# Side-chain swaps in a minibinder against ribosomal protein uL30

The target is large ribosomal subunit protein uL30 from Methanopyrus kandleri.

Target sequence: MRGPVGVRRDIEDTMRMLKLLRRNWCVLIDDRPSYLGMLQKIKDYVTWGEVEPDTVAALLKKRGELEGGRPVTDEYVSEHTEYDSVEEFARAYCEFEAELDDIPKLKPFFRLHPPRGGYERGGIKKPYTLGGALGYRGKAINDLLERMI

Starting binder sequence: DEDEGLPPSDRLFRQVLRRIEEKGERYKFVIIIPPVFQRFILEEMPAAGVDFSDDDDDDDDDRLFRKMQRFFNENSALFDAKRDEILAALAAQ

Here is the predicted structure of the unmutated complex.
Amino acid sequence: MRGPVGVRRDIEDTMRMLKLLRRNWCVLIDDRPSYLGMLQKIKDYVTWGEVEPDTVAALLKKRGELEGGRPVTDEYVSEHTEYDSVEEFARAYCEFEAELDDIPKLKPFFRLHPPRGGYERGGIKKPYTLGGALGYRGKAINDLLERMI
Amino acid sequence: DEDEGLPPSDRLFRQVLRRIEEKGERYKFVIIIPPVFQRFILEEMPAAGVDFSDDDDDDDDDRLFRKMQRFFNENSALFDAKRDEILAALAAQ
Repeated sequence: MRGPVGVRRDIEDTMRMLKLLRRNWCVLIDDRPSYLGMLQKIKDYVTWGEVEPDTVAALLKKRGELEGGRPVTDEYVSEHTEYDSVEEFARAYCEFEAELDDIPKLKPFFRLHPPRGGYERGGIKKPYTLGGALGYRGKAINDLLERMI
Repeated sequence: DEDEGLPPSDRLFRQVLRRIEEKGERYKFVIIIPPVFQRFILEEMPAAGVDFSDDDDDDDDDRLFRKMQRFFNENSALFDAKRDEILAALAAQ
């Protein structure tokens, strides 16, 4: 049974990390069995759904970060991948022709703004099927993300 | 009906699985992870031996994200075991 050993240092580290966790994070995954297994475990604690190419493009252009905090631009994508723009990459990604790892140094997550116009009236307290924001919402996820990018 | 008796969210997830497995549909998904759930993971990480004593002056979310991702992959059964606690934290927002 673990005691409170190192509690003061752990508290300071935790408070520092909580400062970093002020924003919704967003990740893109596909339907491989390992990702589906993960999703099955967390599906009720997150908001998720099927993403569309325009949303992927917007995520990359407006929220995407390279290592060092640099933005993802059409120039960077055209220089380091076989695609001429972020939009062409996003289409290819959604058609399983490209992977996020094809963009060198891309951070594996996106930090989002709070949604303009807010969440559904049930908020983060309720699942989408009950008028809230949590859980599966299918392609309606794209409308929410547009307001959070 | 294989879905009889399942909670609504489990039923929906099974429907998604059937579109993939039985109809051969392919999907890219996006997941939005709320701060409260991120915080739950962070609070559970010390018990799993995750050390946060690394350099803190850069505030590098990438390093934090990778630690949380590794923790999740290695401790995924925890989320079933603590379901009620996690849902209560989300509802308290």

All structures here are computed, and every verdict on binding is a prediction drawn from a modeled interface, not a measurement.

1. The binder is modified through K28R/I33L, and its predicted affinity holds steady. On the binder's strand, arginine keeps lysine's salt bridges to target D30 and E99 and adds a hydrogen bond to the backbone of target A98. Leucine at 33 keeps the backbone bond to target W25 but loses packing against W25 and V46. Gain and loss may cancel, and the starting design remains the running best.

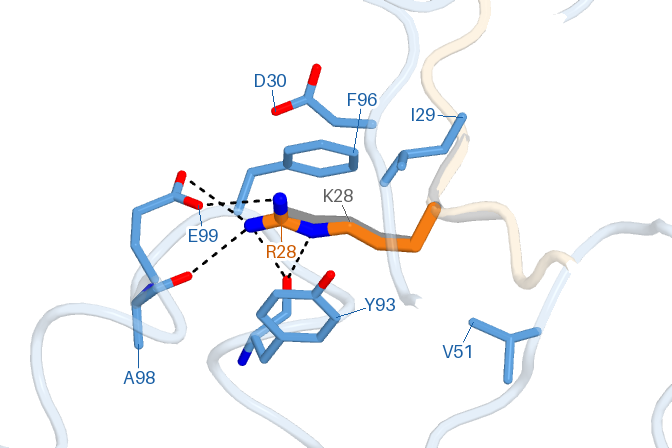
Binder K28R near target D30, A98 and E99, with the old side chain gray, the new one orange and target residues blue. The close-ups each come from a single predicted structure, whose polar contacts are dashed; the text counts only contacts that most of the models share.

2. V30A/Q38L yields a candidate predicted to grip the target slightly more firmly than the running best. Alanine on the strand retains the backbone bond to target G49 and contact with V51, while giving up L28, I141 and L145. In the binder's second helix, leucine still rests against target L21 and W25 but cannot make glutamine's hydrogen bond to the R23 backbone. These losses do not explain the gain. Both swaps carry forward.

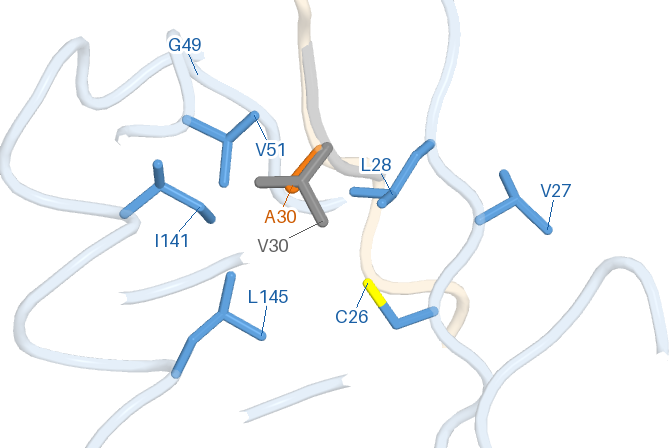
Binder V30A among target L28, G49, V51, I141 and L145.

3. Y27P/K28I/I31A on the binder sends predicted binding down against the running best. Proline, which has no backbone NH, loses the hydrogen bonds from loop position 27 to target D31. On the strand, isoleucine at 28 forfeits the salt bridge to target E99, and alanine at 31 no longer reaches target V27, I29, L39 or V46. Broken backbone pairing and a vacated hydrophobic patch are plausible causes, though their shares cannot be separated.

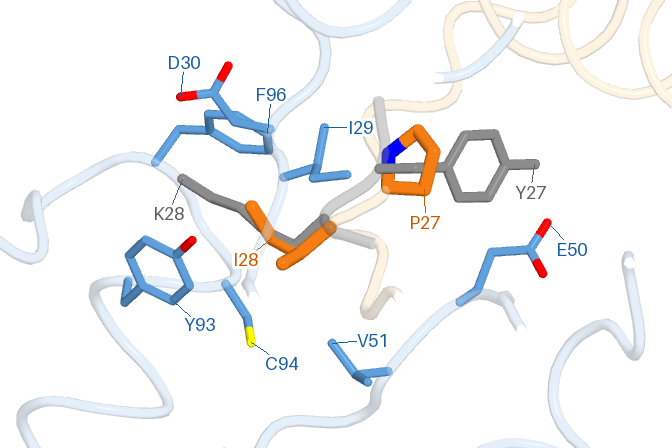
Binder Y27P and K28I with target D30, E50, Y93 and F96.

4. Versus the running best, the Y27L/K28R/D60E candidate is predicted to be about an equally good binder. Leucine at 27 preserves the hydrogen bonds to target D31 and contact with E50, so these need no aromatic ring. Arginine at 28 pairs with target D30 as well as E99, and the longer acid at 60, in the binder's third helix, reaches target R16. The added salt bridges bring no evident net benefit, and the swaps are set aside.

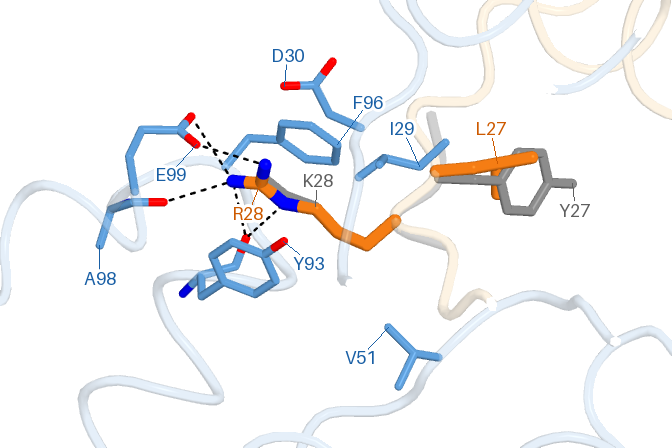
Binder Y27L and K28R with target D30, Y93, F96 and E99.

5. The P35D/L90Y candidate's computed affinity seems about the same as that of the running best. At the start of the binder's second helix, aspartate exchanges proline's packing against target R22, R23 and N24 for a backbone hydrogen bond to N24. In the third helix, tyrosine stays against target Y45, bonds to its backbone and extends to I124 and L134. One change may offset the other, and neither is kept.

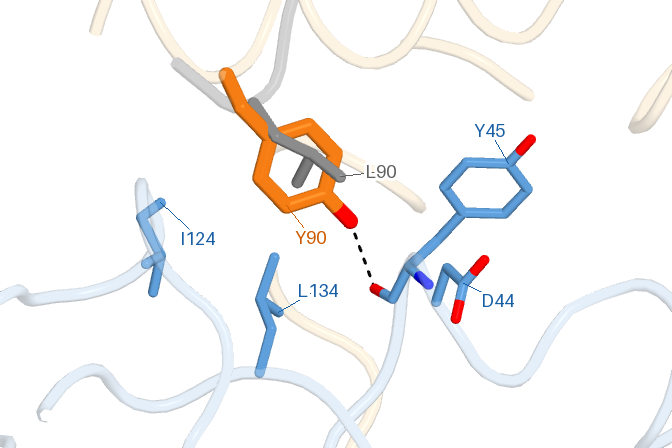
Binder L90Y beside target D44, Y45, I124 and L134.

6. Predicted affinity after I20V/D59E is essentially unchanged. In the binder's first helix, the shorter valine still meets target D31 but falls short of L36, which binder F13 and F29 now touch. Glutamate at loop position 59 loses aspartate's salt bridge to target K107 and finds no lasting partner. Neither lost contact appears essential, and the running best stands.

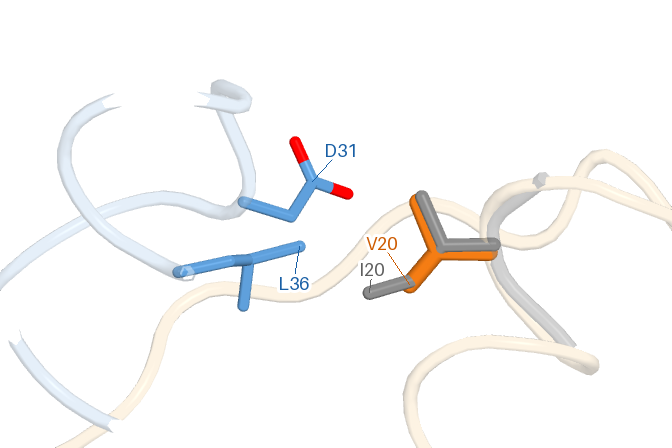
Binder I20V beside target D31 and L36.

7. With Y27L/D62T, the binder's predicted affinity rises. Leucine again reproduces tyrosine's contacts with target D31 and E50. In the third helix, aspartate at 62 only grazes target P108 and F109, whereas threonine lies against target E67 and hydrogen-bonds to it. Since Y27L also appears in the level fourth candidate, position 62 may contribute, but neither swap is tested alone. Both enter the new running best.

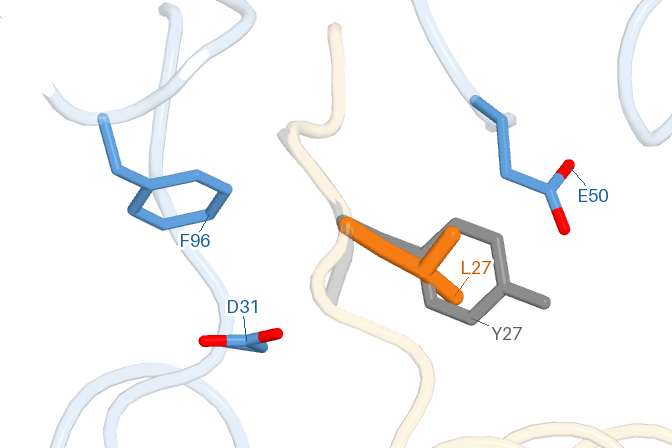
Binder Y27L beside target D31, E50 and F96.

8. K28E/A30V yields a binder expected to grip the target less firmly than the running best. Glutamate at 28 loses lysine's hydrogen bond to the backbone of target Y93 and its contact with C94, and sets a negative charge beside target D30, where repulsion is plausible. Valine at 30 regains target L28, I141 and L145, so fuller packing at one site does not guarantee a better candidate. Both swaps are dropped.

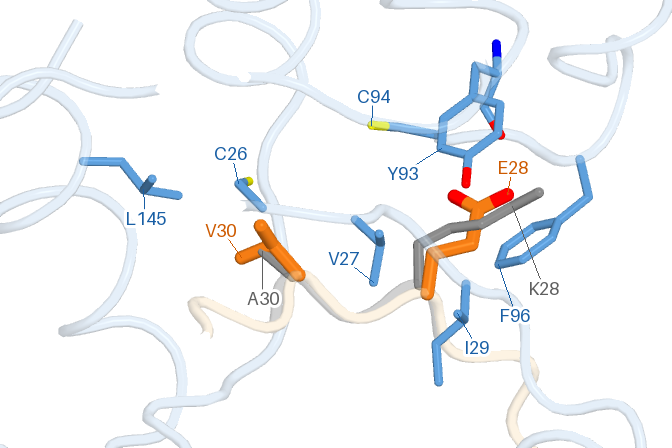
Binder K28E and A30V with target Y93, C94, F96 and L145.

9. R26V/F29E/F37E on the binder leaves predicted binding far below the running best. The candidate cannot be placed reliably on the target, so only the old contacts offer clues. Binder R26 touches target F96, binder F29 lies among target I29, D31, W48 and E50, and binder F37 covers target I42, Y45 and V46. Replacing the rings with glutamates probably removes hydrophobic packing and, at 29, brings acids together. None of the swaps is retained.

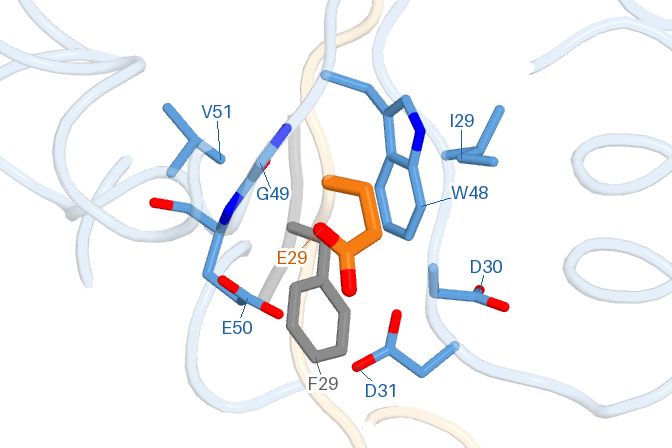
Binder F29E with target I29, D31, W48 and E50.

10. Against the running best, the R26Y/D59M candidate is modeled as a comparable binder. Tyrosine at loop position 26 leans on target F96 just as arginine does. Methionine at 59 abandons aspartate's salt bridge to target K107 and hydrogen bonds to E67 and G68, touching target L20 instead. It also removes a negative charge near target E67, which may compensate. The running best is unchanged.

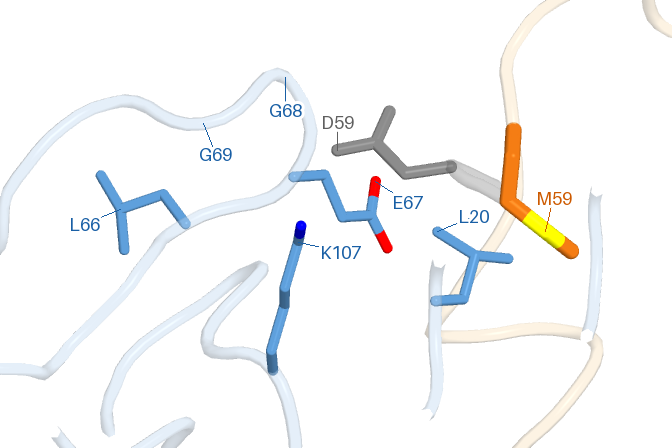
Binder D59M with target L20, E67, G68 and K107.

11. The T62E/F72I candidate's predicted affinity appears to match that of the running best. Both swaps lie in the third helix. Glutamate replaces threonine's hydrogen bond to target E67 with a close approach of like charges, while isoleucine keeps target M38 but loses phenylalanine's contacts with K41 and I42. These changes look unfavorable and do not explain the level result. Neither swap is adopted.

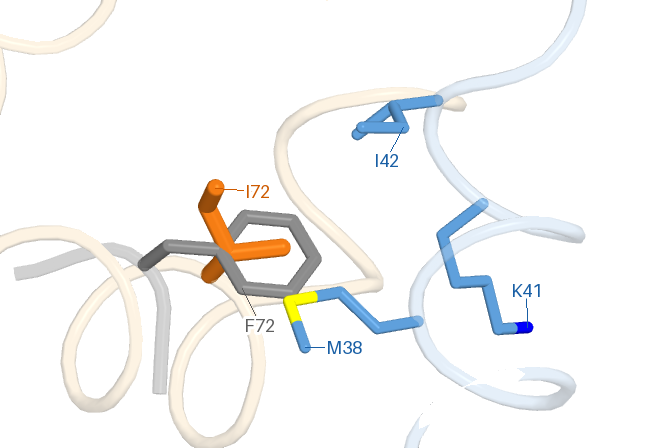
Binder F72I beside target M38, K41 and I42.

12. Computed affinity after A91E/Q93V stays about where it is. Near the binder's C terminus, glutamate settles against target K125, which alanine scarcely reaches, but forms no salt bridge. Valine takes over glutamine's contact with target I124. This end of the binder seems tolerant of different chemistry, and the swaps are left behind.

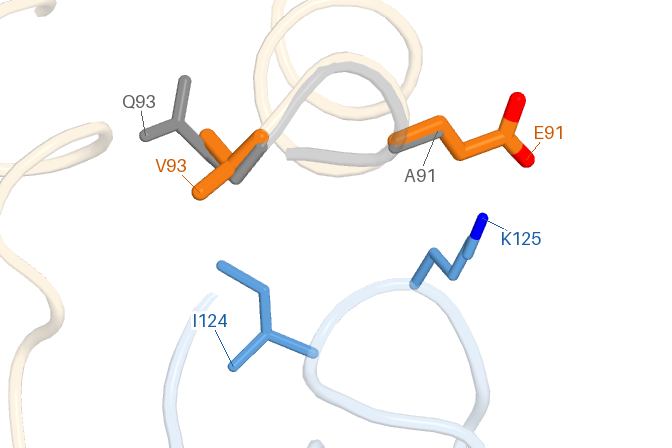
Binder A91E and Q93V beside target I124 and K125.

13. The binder is altered through G5N/L27F/T62V, and its modeled affinity holds steady. Loop position 5 has no persistent target contact with either residue. Phenylalanine at 27 repeats leucine's contacts with target D31 and E50, suggesting that the backbone does most of the work there. Valine at 62 lacks the hydroxyl for bonding to target E67 and instead sits against K107, P108 and F109, so that bond appears replaceable. The running best stays.

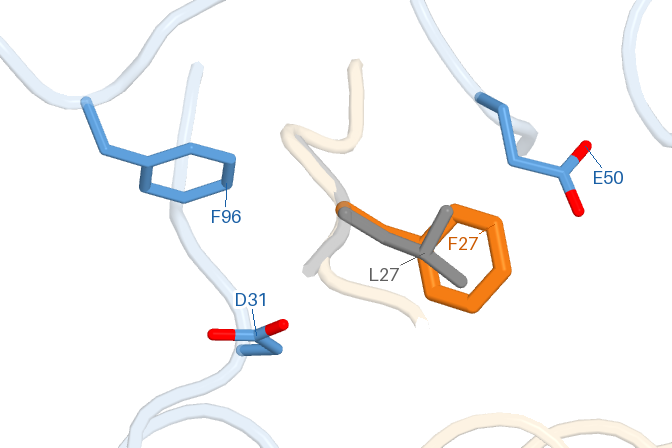
Binder L27F beside target D31, E50 and F96.

14. I31L/D61Y gives a candidate predicted to hold the target less firmly than the running best. Leucine at 31 keeps the backbone bond to target V27, but its different branching trades contact with V46 for W48. In the third helix, tyrosine at 61 loses aspartate's salt bridges to target K107 and R111, though it hydrogen-bonds to R111. Poorer fit on the strand, lost charge pairing or both could be responsible. The swaps are discarded.

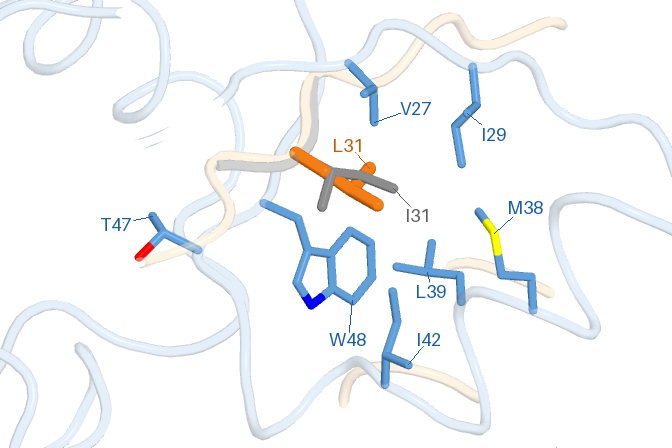
Binder I31L among target V27, I29, L39 and W48.

15. K28I/L64F on the binder leaves predicted binding flat against the running best. Isoleucine loses lysine's hydrogen bond to target Y93 but keeps the backbone pairing with V51 and packing against Y93 and F96. In the third helix, phenylalanine at 64 retains target L21 and exchanges M17 and L20 for W25. The tolerance of K28I here suggests that the third candidate's decline owes more to Y27P or I31A. Neither new swap is kept.

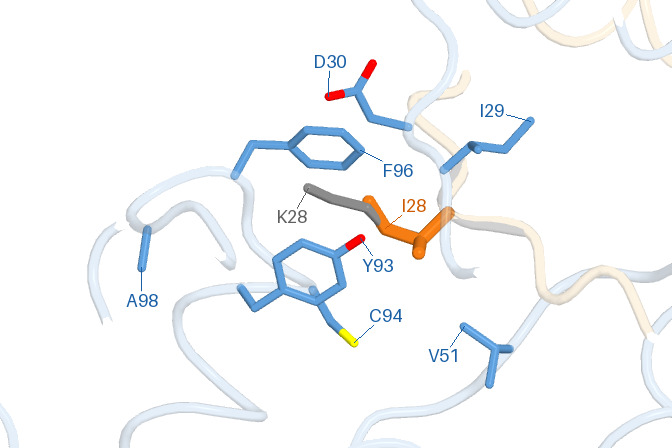
Binder K28I among target D30, V51, Y93 and F96.

16. Versus the running best, the L38Q/P46I/Q69M candidate is predicted to be the slightly stronger binder. Glutamine at 38 recovers its hydrogen bond to the backbone of target R23 while still touching L21 and W25. Binder positions 46 and 69, previously without stable contacts, now brush target T14 and W25 respectively. The restored bond may help, but the second candidate edges ahead while losing it, so the cause is uncertain. All three swaps carry forward.

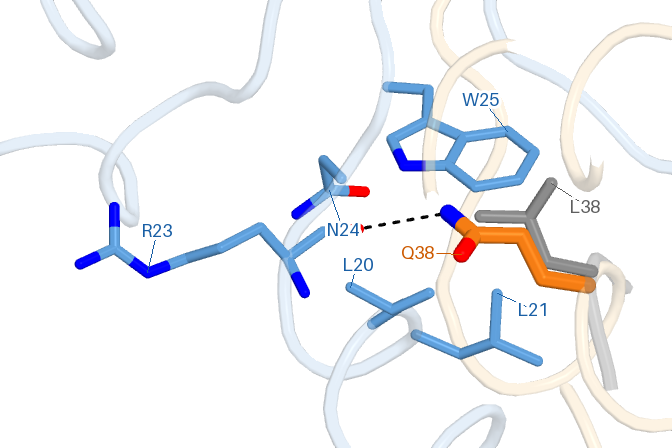
Binder L38Q with target L21, R23, N24 and W25.

17. The K28V/Q38I candidate's modeled affinity seems no different from that of the running best. Valine gives up lysine's salt bridge to target D30 and hydrogen bond to Y93, yet remains against Y93, C94 and F96. Isoleucine at 38 likewise loses the bond to target R23 but stays on L21 and W25. Packing apparently suffices at both sites, and the running best is retained.

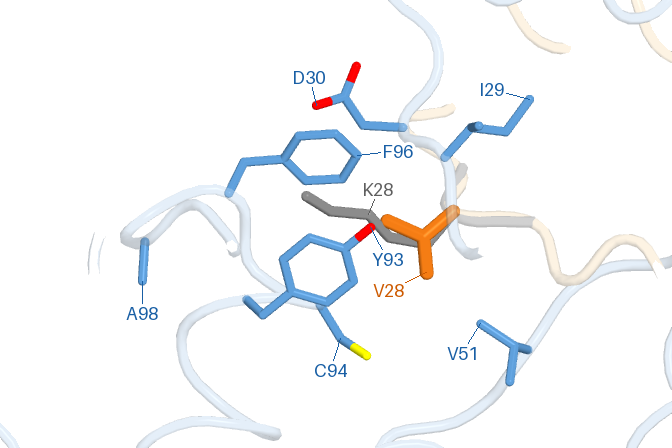
Binder K28V among target D30, Y93, C94 and F96.

The best design overall is the sixteenth candidate, which differs from the start by Y27L/V30A/P46I/D62T/Q69M. It is predicted to bind far better than the starting design, and its interface is modeled with confidence.

Final binder sequence: DEDEGLPPSDRLFRQVLRRIEEKGERLKFAIIIPPVFQRFILEEMIAAGVDFSDDDDDDDDTRLFRKMMRFFNENSALFDAKRDEILAALAAQ

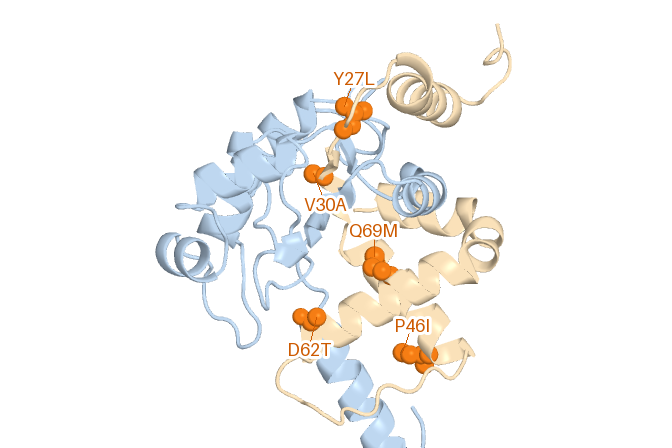
The whole final complex, with the target pale blue, the binder pale orange and side chains that differ from the start as orange spheres.

The predictions favor a binder whose residues 27 to 33 pair backbone to backbone with the target, alternating between target D31, I29, V27 and W25 on one side and V51, G49 and T47 on the other. Binder F29, I31 and I32 supply hydrophobic packing along this stretch, and alanine is present at 30 in the leading designs. Binder position 27 accepts leucine or an aromatic ring, while 28 accepts lysine, arginine, isoleucine or valine.

Around this strand, the favored design keeps binder F37 against target I42 and Y45, and binder D61 between target K107 and R111. Glutamine, leucine or isoleucine at binder position 38 can cover target L21 and W25. Threonine at binder position 62 accompanies the clearest predicted gain, although candidates with valine or glutamate there fare similarly. Binder F13 and F65 add aromatic packing against target W48 and F109 respectively, but are never varied.

The predictions disfavor candidates with proline at binder position 27, glutamate at 28, alanine or leucine at 31, or tyrosine at 61, and above all the one with glutamates at 29 and 37. Each of these comes with other swaps, so individual blame is an inference. Taken together, the models favor preserving the backbone pairing, the hydrophobic side chains around it and an acid facing the target's basic patch.